# Reshaping a minibinder against bacterial ACR

A phenylalanine in a loop of the bacterial protein ACR is the landmark of this site, with several parts of a 69-residue minibinder gathered around it. All the structures and binding effects here are a computer model's estimates, and none has been measured.

Target sequence, possibly a single domain of ACR: MKLINITNGAVLANMVQIADDFKTRLKGLIGRGGLKSDEALIIRPCKSVHTCFMRFPIDVIFLNEDLYILRIIENIQPYRFSPIVAGSRMVIEMPAGRLAATLTGVGHRIKLL

Starting binder: DNFVDFSPEFLRAIIEAPAEVIRESLDEVMNAPSNDAAERLLKRLFRDKLEARGADPAEIEIFLSYLSR

Folding the sequences together gives this model.
């Protein structure tokens, strides 16, 4: 499964994990050695993030129901607690620097293939 | 901006207490009969550990609210 920025054609990830229930979210966080450069974690439904179980900074995008990016938070350090993003239905977590490397911005649209 | 700013004392507690719960009780949480039961159990265990460390109750409840998101 690939994560694509269809606004500019960039590939955001080639390996996508989906966490859509509590146990899956928890298991995905525990023992995490980090996200590889081509990995992403999708958390849905989701309107806010915390980084308590992360050992490395991450990039995060918040998406509405139509997969448009409502907000970006780059390089979130461990032990941070984001604001609640109104309208968000899904969050995607990626290694820090991925969004800058792909020129991904607010208003861009995402697709899962 | 608009990030939640916990007190320094609370930040120290959440570095240690959640790790302790995971080390001690992860199997029990993952063996709960449902996702809802697992979430309730983990929140109770985190609350107990944070209270034992003297963490502020208002900050505890804010922190636990992020586990549901």
């Amino acid at each position: 499964m690939k994560l694509i920025n269809i606004t500019n054609g960039a590939v955001l990830a080639n390996m996508v994990q989906i966490a859509d229930d509590f146990k899956t979210r928890l298991k995905g966080l525990i023992g995490r050695g980090g996200l590889k450069s081509d990995e992403a974690l999708i958390i849905r439904p989701c309107k806010s993030v915390h980084t308590c179980f992360m050992r490395f900074p991450i990039d995060v995008i918040f998406l509405n129901e139509d997969l448009y990016i409502l907000r970006i938070i780059e390089n979130i350090q461990p032990y941070r607690f984001s604001p609640i993003v109104a309208g968000s239905r899904m969050v995607i977590e990626m290694p820090a620097g991925r969004l800058a490397a792909t020129l991904t911005g607010v208003g861009h649209r995402i697709k899962l293939l | 901006d608009n990030f939640v700013d916990f007190s320094p004392e609370f930040l120290r507690a959440i570095i240690e207490a959640p790790a302790e719960v995971i080390r001690e009780s992860l199997d029990e949480v993952m063996n709960a009969p449902s996702n809802d039961a697992a979430e309730r159990l983990l929140k109770r265990l985190f609350r107990d550990k944070l209270e034992a460390r003297g963490a502020d109750p208002a900050e505890i409840e804010i922190f636990l609210s992020y586990l549901s998101r």

That phenylalanine is the target's F81. The site also takes in the target's Y79, F53 and a helix running from F22 to K27. Each variant makes one or two swaps in the incumbent, the best design so far, and is compared with it.

## A38L and F46D

Should A38L with F46D be considered a gain-of-binding variant? No, it is predicted to lose a great deal of binding. In the binder's second helix, A38 lies against the target's F22 and K23, and F46 against F53. The variant cannot be placed reliably on the target. Crowding by leucine or a charge in a nonpolar contact could each be responsible.

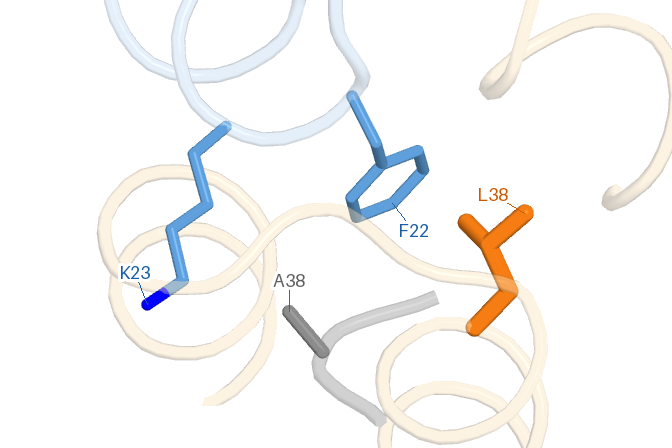
A38L beside F22 and K23, with the variant laid onto the earlier pose; old side chains are gray, new ones orange and target residues blue. Here and below, any dashes link polar atoms that lie close in one sampled model; only those that persist from model to model count as bonds in the text.

## R69F

Is binding better after R69F, or not? Better, yes, by prediction, and this becomes the incumbent. The binder's last residue gives up a backbone hydrogen bond to the target's R25 and a contact with I84, and rests against R25 instead. Binder F46 loses touch with F53. Removing a positive charge beside a target arginine plausibly helps.

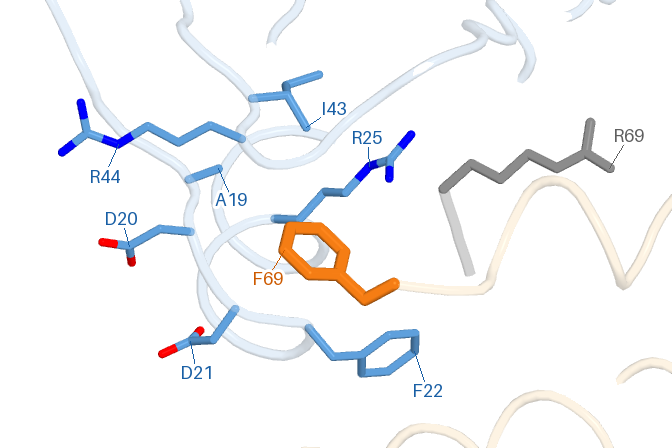
R69F near the target's D20, D21, F22, R25 and R44, with the old binder laid onto the new pose.

## F3T and A32M

Suppose F3T and A32M were introduced. What would happen to binding? It would probably weaken sharply. In the binder's opening loop, F3 spreads across the target's I73 and R80 through P83, whereas threonine reaches only I76, R80 and F81. Loop residue 32 keeps its backbone hydrogen bond to the target's K23. The lost ring is the likelier cause, though the swaps are not separated.

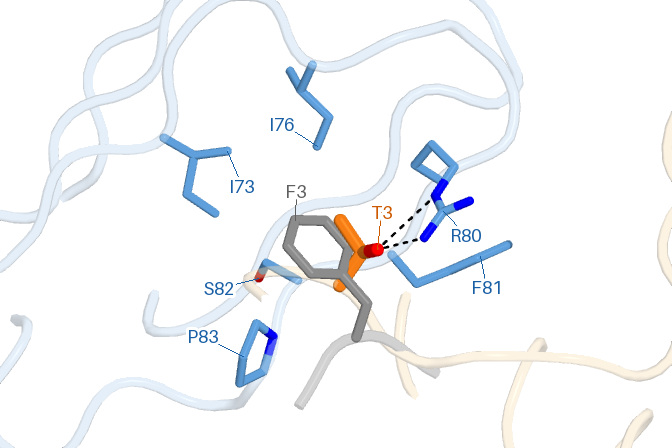
F3T among the target's I73, I76, R80, F81, S82 and P83.

## P18I and F69N

Does P18I with F69N count as a gain of binding? No, the prediction is about neutral, and the incumbent stays. In the binder's first helix, isoleucine extends proline's contact with the target's F53 to C52 and Y79. Asparagine, uncharged like the ring it replaces, hydrogen-bonds to the target's R25 and S48. Both swaps may be harmless, or they may cancel.

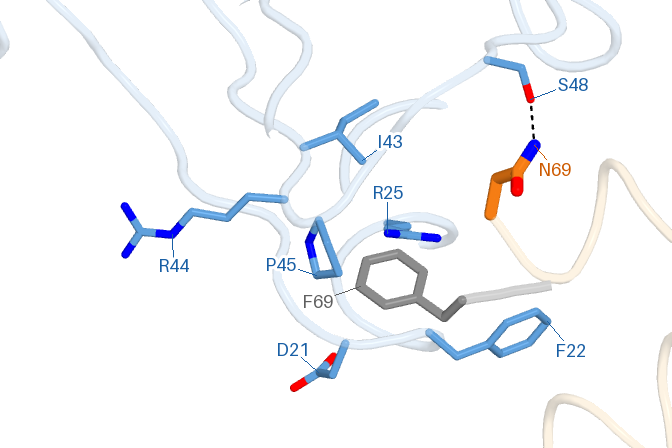
F69N near the target's R25, R44, P45 and S48.

## I15P

Is binding better after I15P? No, it is predicted to be much worse. Binder I15 sits against the target's Y79, which proline only grazes, and binder V4 loses its packing with F81. Proline lacks the backbone NH that a helix uses for hydrogen bonding, so it may distort the first helix here.

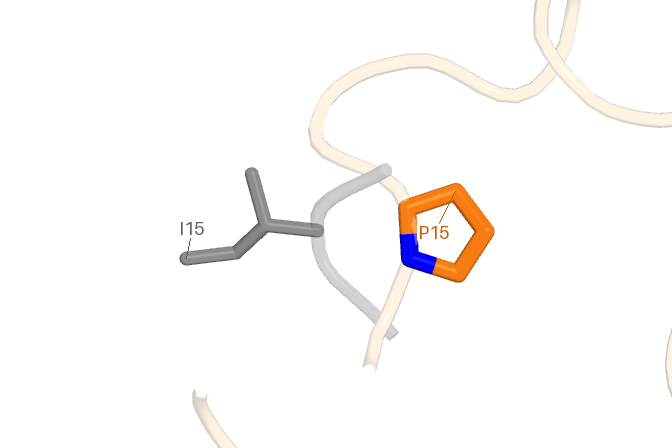
I15P, with the old binder laid onto the new pose and no target residue close enough to draw.

## A38T

What would A38T do to binding? It would likely weaken it greatly. Threonine still meets the target's F22 and K23, but binder V4 and L26 lose contacts elsewhere. The spot seems to have room for little beyond alanine's methyl group, which also fits the earlier variant containing leucine.

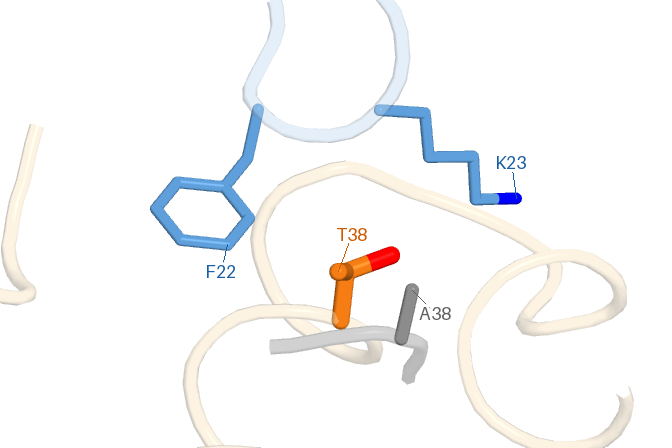
A38T beside the target's F22 and K23.

## E39R

Should E39R be considered a gain-of-binding variant? No, it loses binding in the model. Both side chains lie against the target's F22 from the second helix, so the contacts do not explain the loss. A positive charge may be unwelcome near the target's K23 and R25.

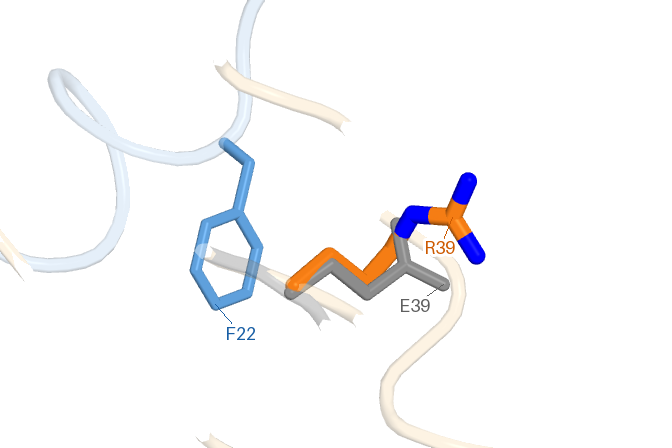
E39R beside the target's F22.

## P18E

Is binding better after P18E, or not? Yes, it is computed to be better, and the swap joins R69F in the incumbent. Proline touches only the target's F53. Glutamate keeps that contact, lies along Y79, hydrogen-bonds to Y79 and the F53 backbone, and forms a salt bridge with R55. Binder I22 and F46 also settle against F53. A nonpolar stem with an acidic tip appears to suit this mixed surface.

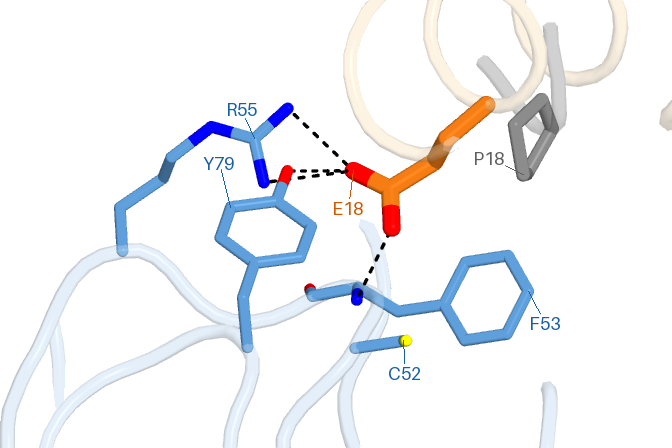
P18E among the target's C52, F53, R55 and Y79.

## F3Y

Suppose the binder carried F3Y. How would it bind? Probably more weakly. Tyrosine retains the target's I73, I76 and R80 but loses F81, S82 and P83, and neighboring binder V4 stops packing with F81. The added hydroxyl seems to shift the ring out of a close fit.

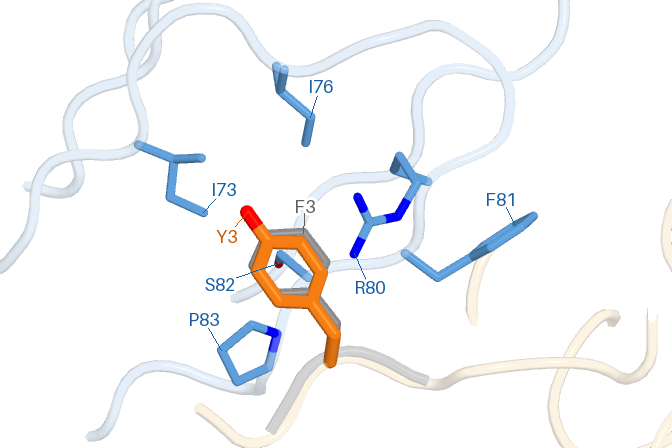
F3Y among the target's I73, I76, R80, F81, S82 and P83.

## E18M

Is E18M a gain-of-binding swap? No, binding is expected to fall. Methionine touches the target's C52 and F53 but gives up Y79, the hydrogen bonds and the salt bridge to R55. Since it is a similarly long side chain, glutamate's advantage probably lies in its carboxylate.

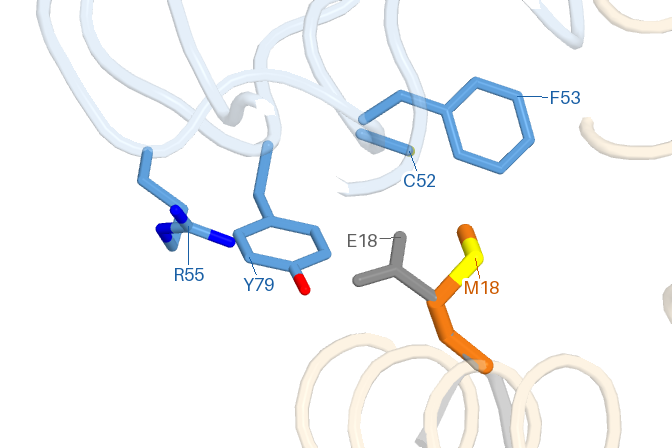
E18M among the target's C52, F53, R55 and Y79.

## I15P and E18M

Is binding better with I15P and E18M together? No, it is modelled as worse. Methionine again lacks glutamate's polar bonds, though both new residues now contact the target's Y79. The drop is milder than for I15P alone in the earlier incumbent, so proline's cost may depend on its surroundings.

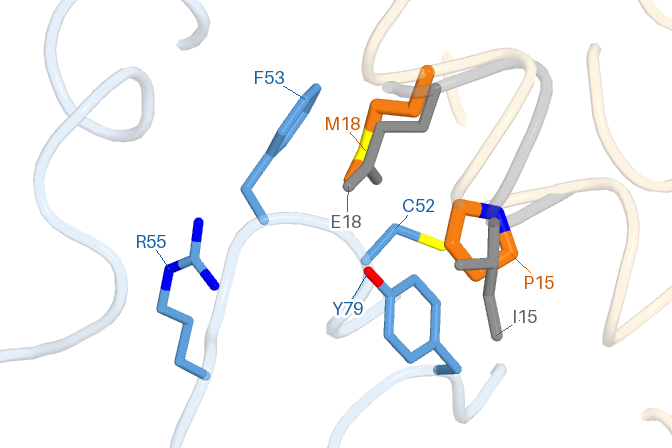
E18M and I15P, shown with the target's C52, F53, R55 and Y79.

## M30Y

What would happen to binding with M30Y? Probably little change, so the incumbent stands. At this first-helix position, tyrosine preserves the backbone hydrogen bond to the target's K23 and the packing with its L26 and K27, though not the packing with K23. Either large side chain seems adequate.

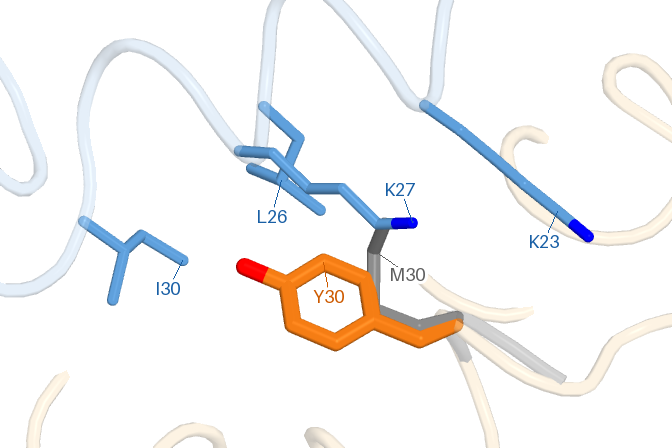
M30Y beside the target's K23, L26, K27 and I30.

## N2G and Y66D

Should N2G with Y66D be considered a gain? No, the pair is predicted to lose binding. Binder residue 2 only brushes the target's S82 and P83 in either form. Y66, in the third helix, covers the target's S48, V49, H50 and F81 and hydrogen-bonds to the S82 backbone, while aspartate hardly reaches H50 and F81. That points to Y66D, without isolating it.

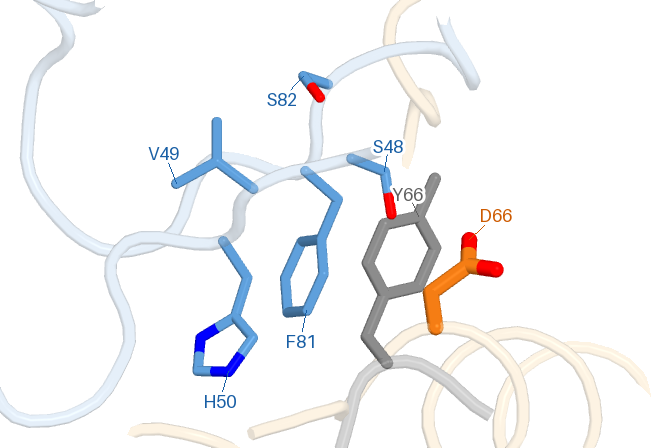
Y66D among the target's S48, V49, H50, F81 and S82.

## I15V

Is binding better after I15V, or not? Not better; it is about unchanged in the prediction, and I15 stays. Valine is one carbon smaller and still meets the target's Y79, so a modest branched side chain apparently suffices.

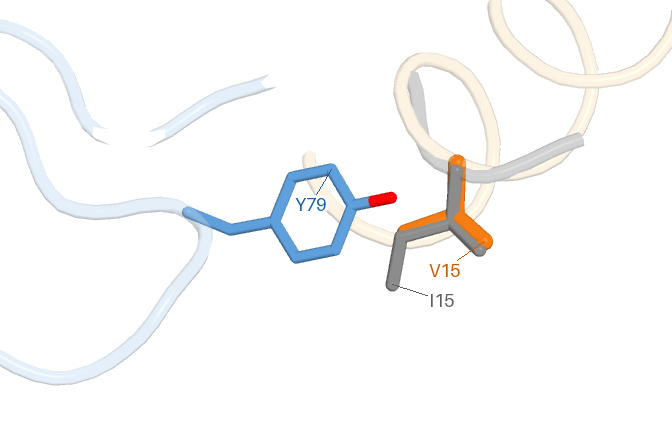
I15V beside the target's Y79.

## A32Y

Suppose A32Y were introduced. What would binding do? It would likely change very little, leaving the incumbent in place. This binder loop residue hydrogen-bonds to the target's K23 through its backbone, which tyrosine does equally well. The ring finds no contact of its own.

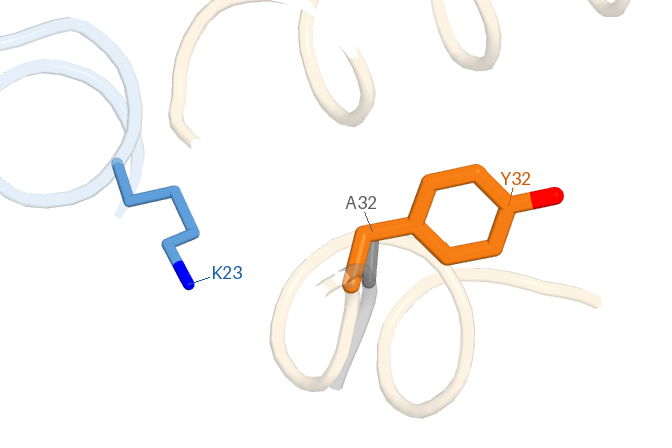
A32Y beside the target's K23.

## F46Y

Does F46Y gain binding? No, it is computed to be neutral, and F46 is retained. Either ring lies against the target's F53. Unlike at binder position 3, there seems to be room for a hydroxyl, although it adds no bond to the target.

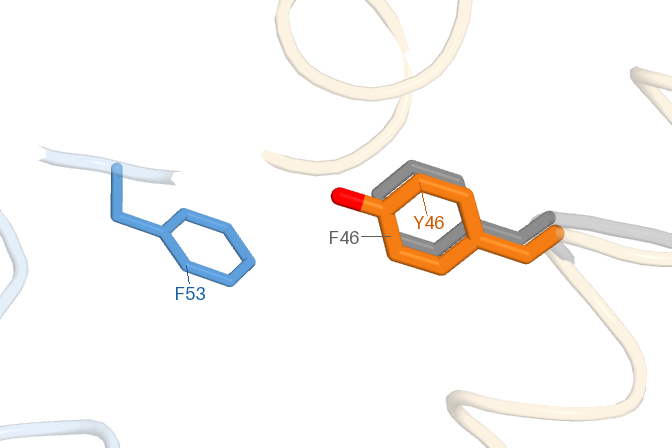
F46Y beside the target's F53.

## E18S and E39A

Is binding better after E18S and E39A? No, it is predicted to be far worse. Serine only skims the target's C52, F53 and Y79 and makes none of glutamate's polar bonds. Alanine at 39 still touches the target's F22, but binder N35 loses F22 and binder F69 loses R25. Two acids disappear from a positively charged site, and their shares of the loss are unknown.

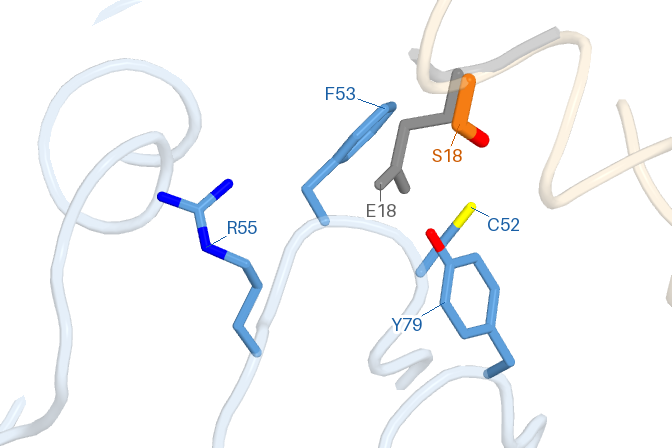
E18S near the target's C52, F53, R55 and Y79.

## D5E and A19G

What would happen to binding with D5E and A19G? It would likely improve, and both enter the incumbent. In the binder's opening loop, D5 has no lasting target contact, while the longer glutamate forms a salt bridge with the target's R80. Binder residue 19, in the first helix, makes no steady contact before or after, and V4 loses its packing with F81. The salt bridge is the visible explanation, but glycine may contribute.

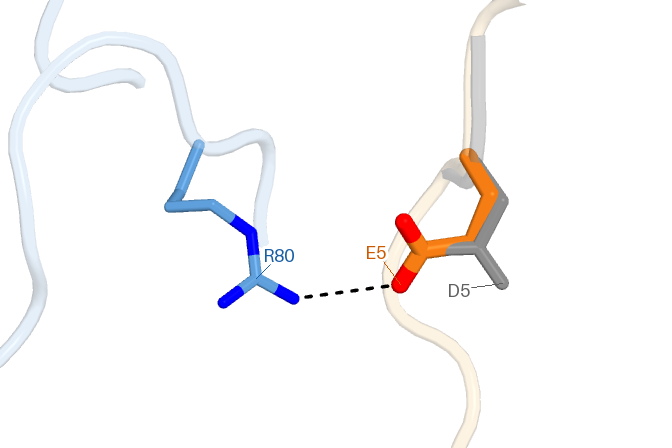
D5E beside the target's R80.

## E18R

Should E18R be considered a gain-of-binding variant? No, it is expected to lose binding. Arginine still lies along the target's F53 and Y79, but trades the hydrogen bonds to them for one to the C52 backbone. It also brings positive charge near the target's R55. Glutamate's salt bridge to R55 is absent in this incumbent, so the lost hydrogen bonds may matter more.

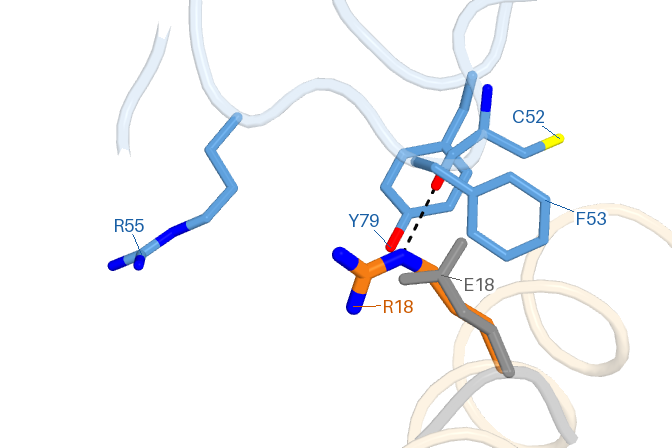
E18R among the target's C52, F53, R55 and Y79.

## What ACR wants from a binder

The best design overall carries D5E, P18E, A19G and R69F. It is predicted to bind far better than the start, with a confidently modelled interface.

Final binder: DNFVEFSPEFLRAIIEAEGEVIRESLDEVMNAPSNDAAERLLKRLFRDKLEARGADPAEIEIFLSYLSF

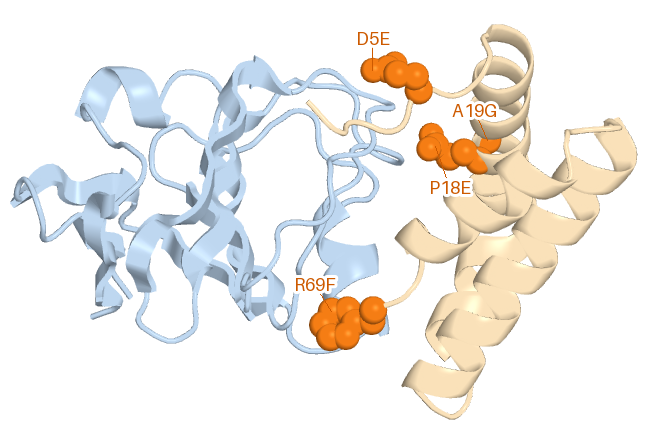
The final complex, with the target pale blue, the binder pale orange and the side chains that differ from the start as orange spheres.

The predictions favor nonpolar cover around the target's F81, supplied by binder F3, F6, I14, F63 and Y66, with a backbone hydrogen bond from V4. Position 3 does best as phenylalanine, and 66 probably needs its ring. Binder position 15 accepts isoleucine or valine against Y79, and 46 accepts either phenylalanine or tyrosine against F53.

Around that core, they favor acids. Glutamate is the best residue tried at binder position 18, where it hydrogen-bonds to the target's F53 and Y79. Binder D1 pairs with R71, E5 pairs with R80, and E39 is worth keeping beside F22. Along the target's helix, binder position 38 favors a small alanine, while 30 and 32 bond to K23 through their backbones and tolerate tyrosine. The last residue, F69, ends up against the target's D20 to F22, R25, R44 and P45.

The models advise against arginine at binder positions 18, 39 and 69, proline at 15, extra bulk at 38, and even an added hydroxyl on the ring at 3.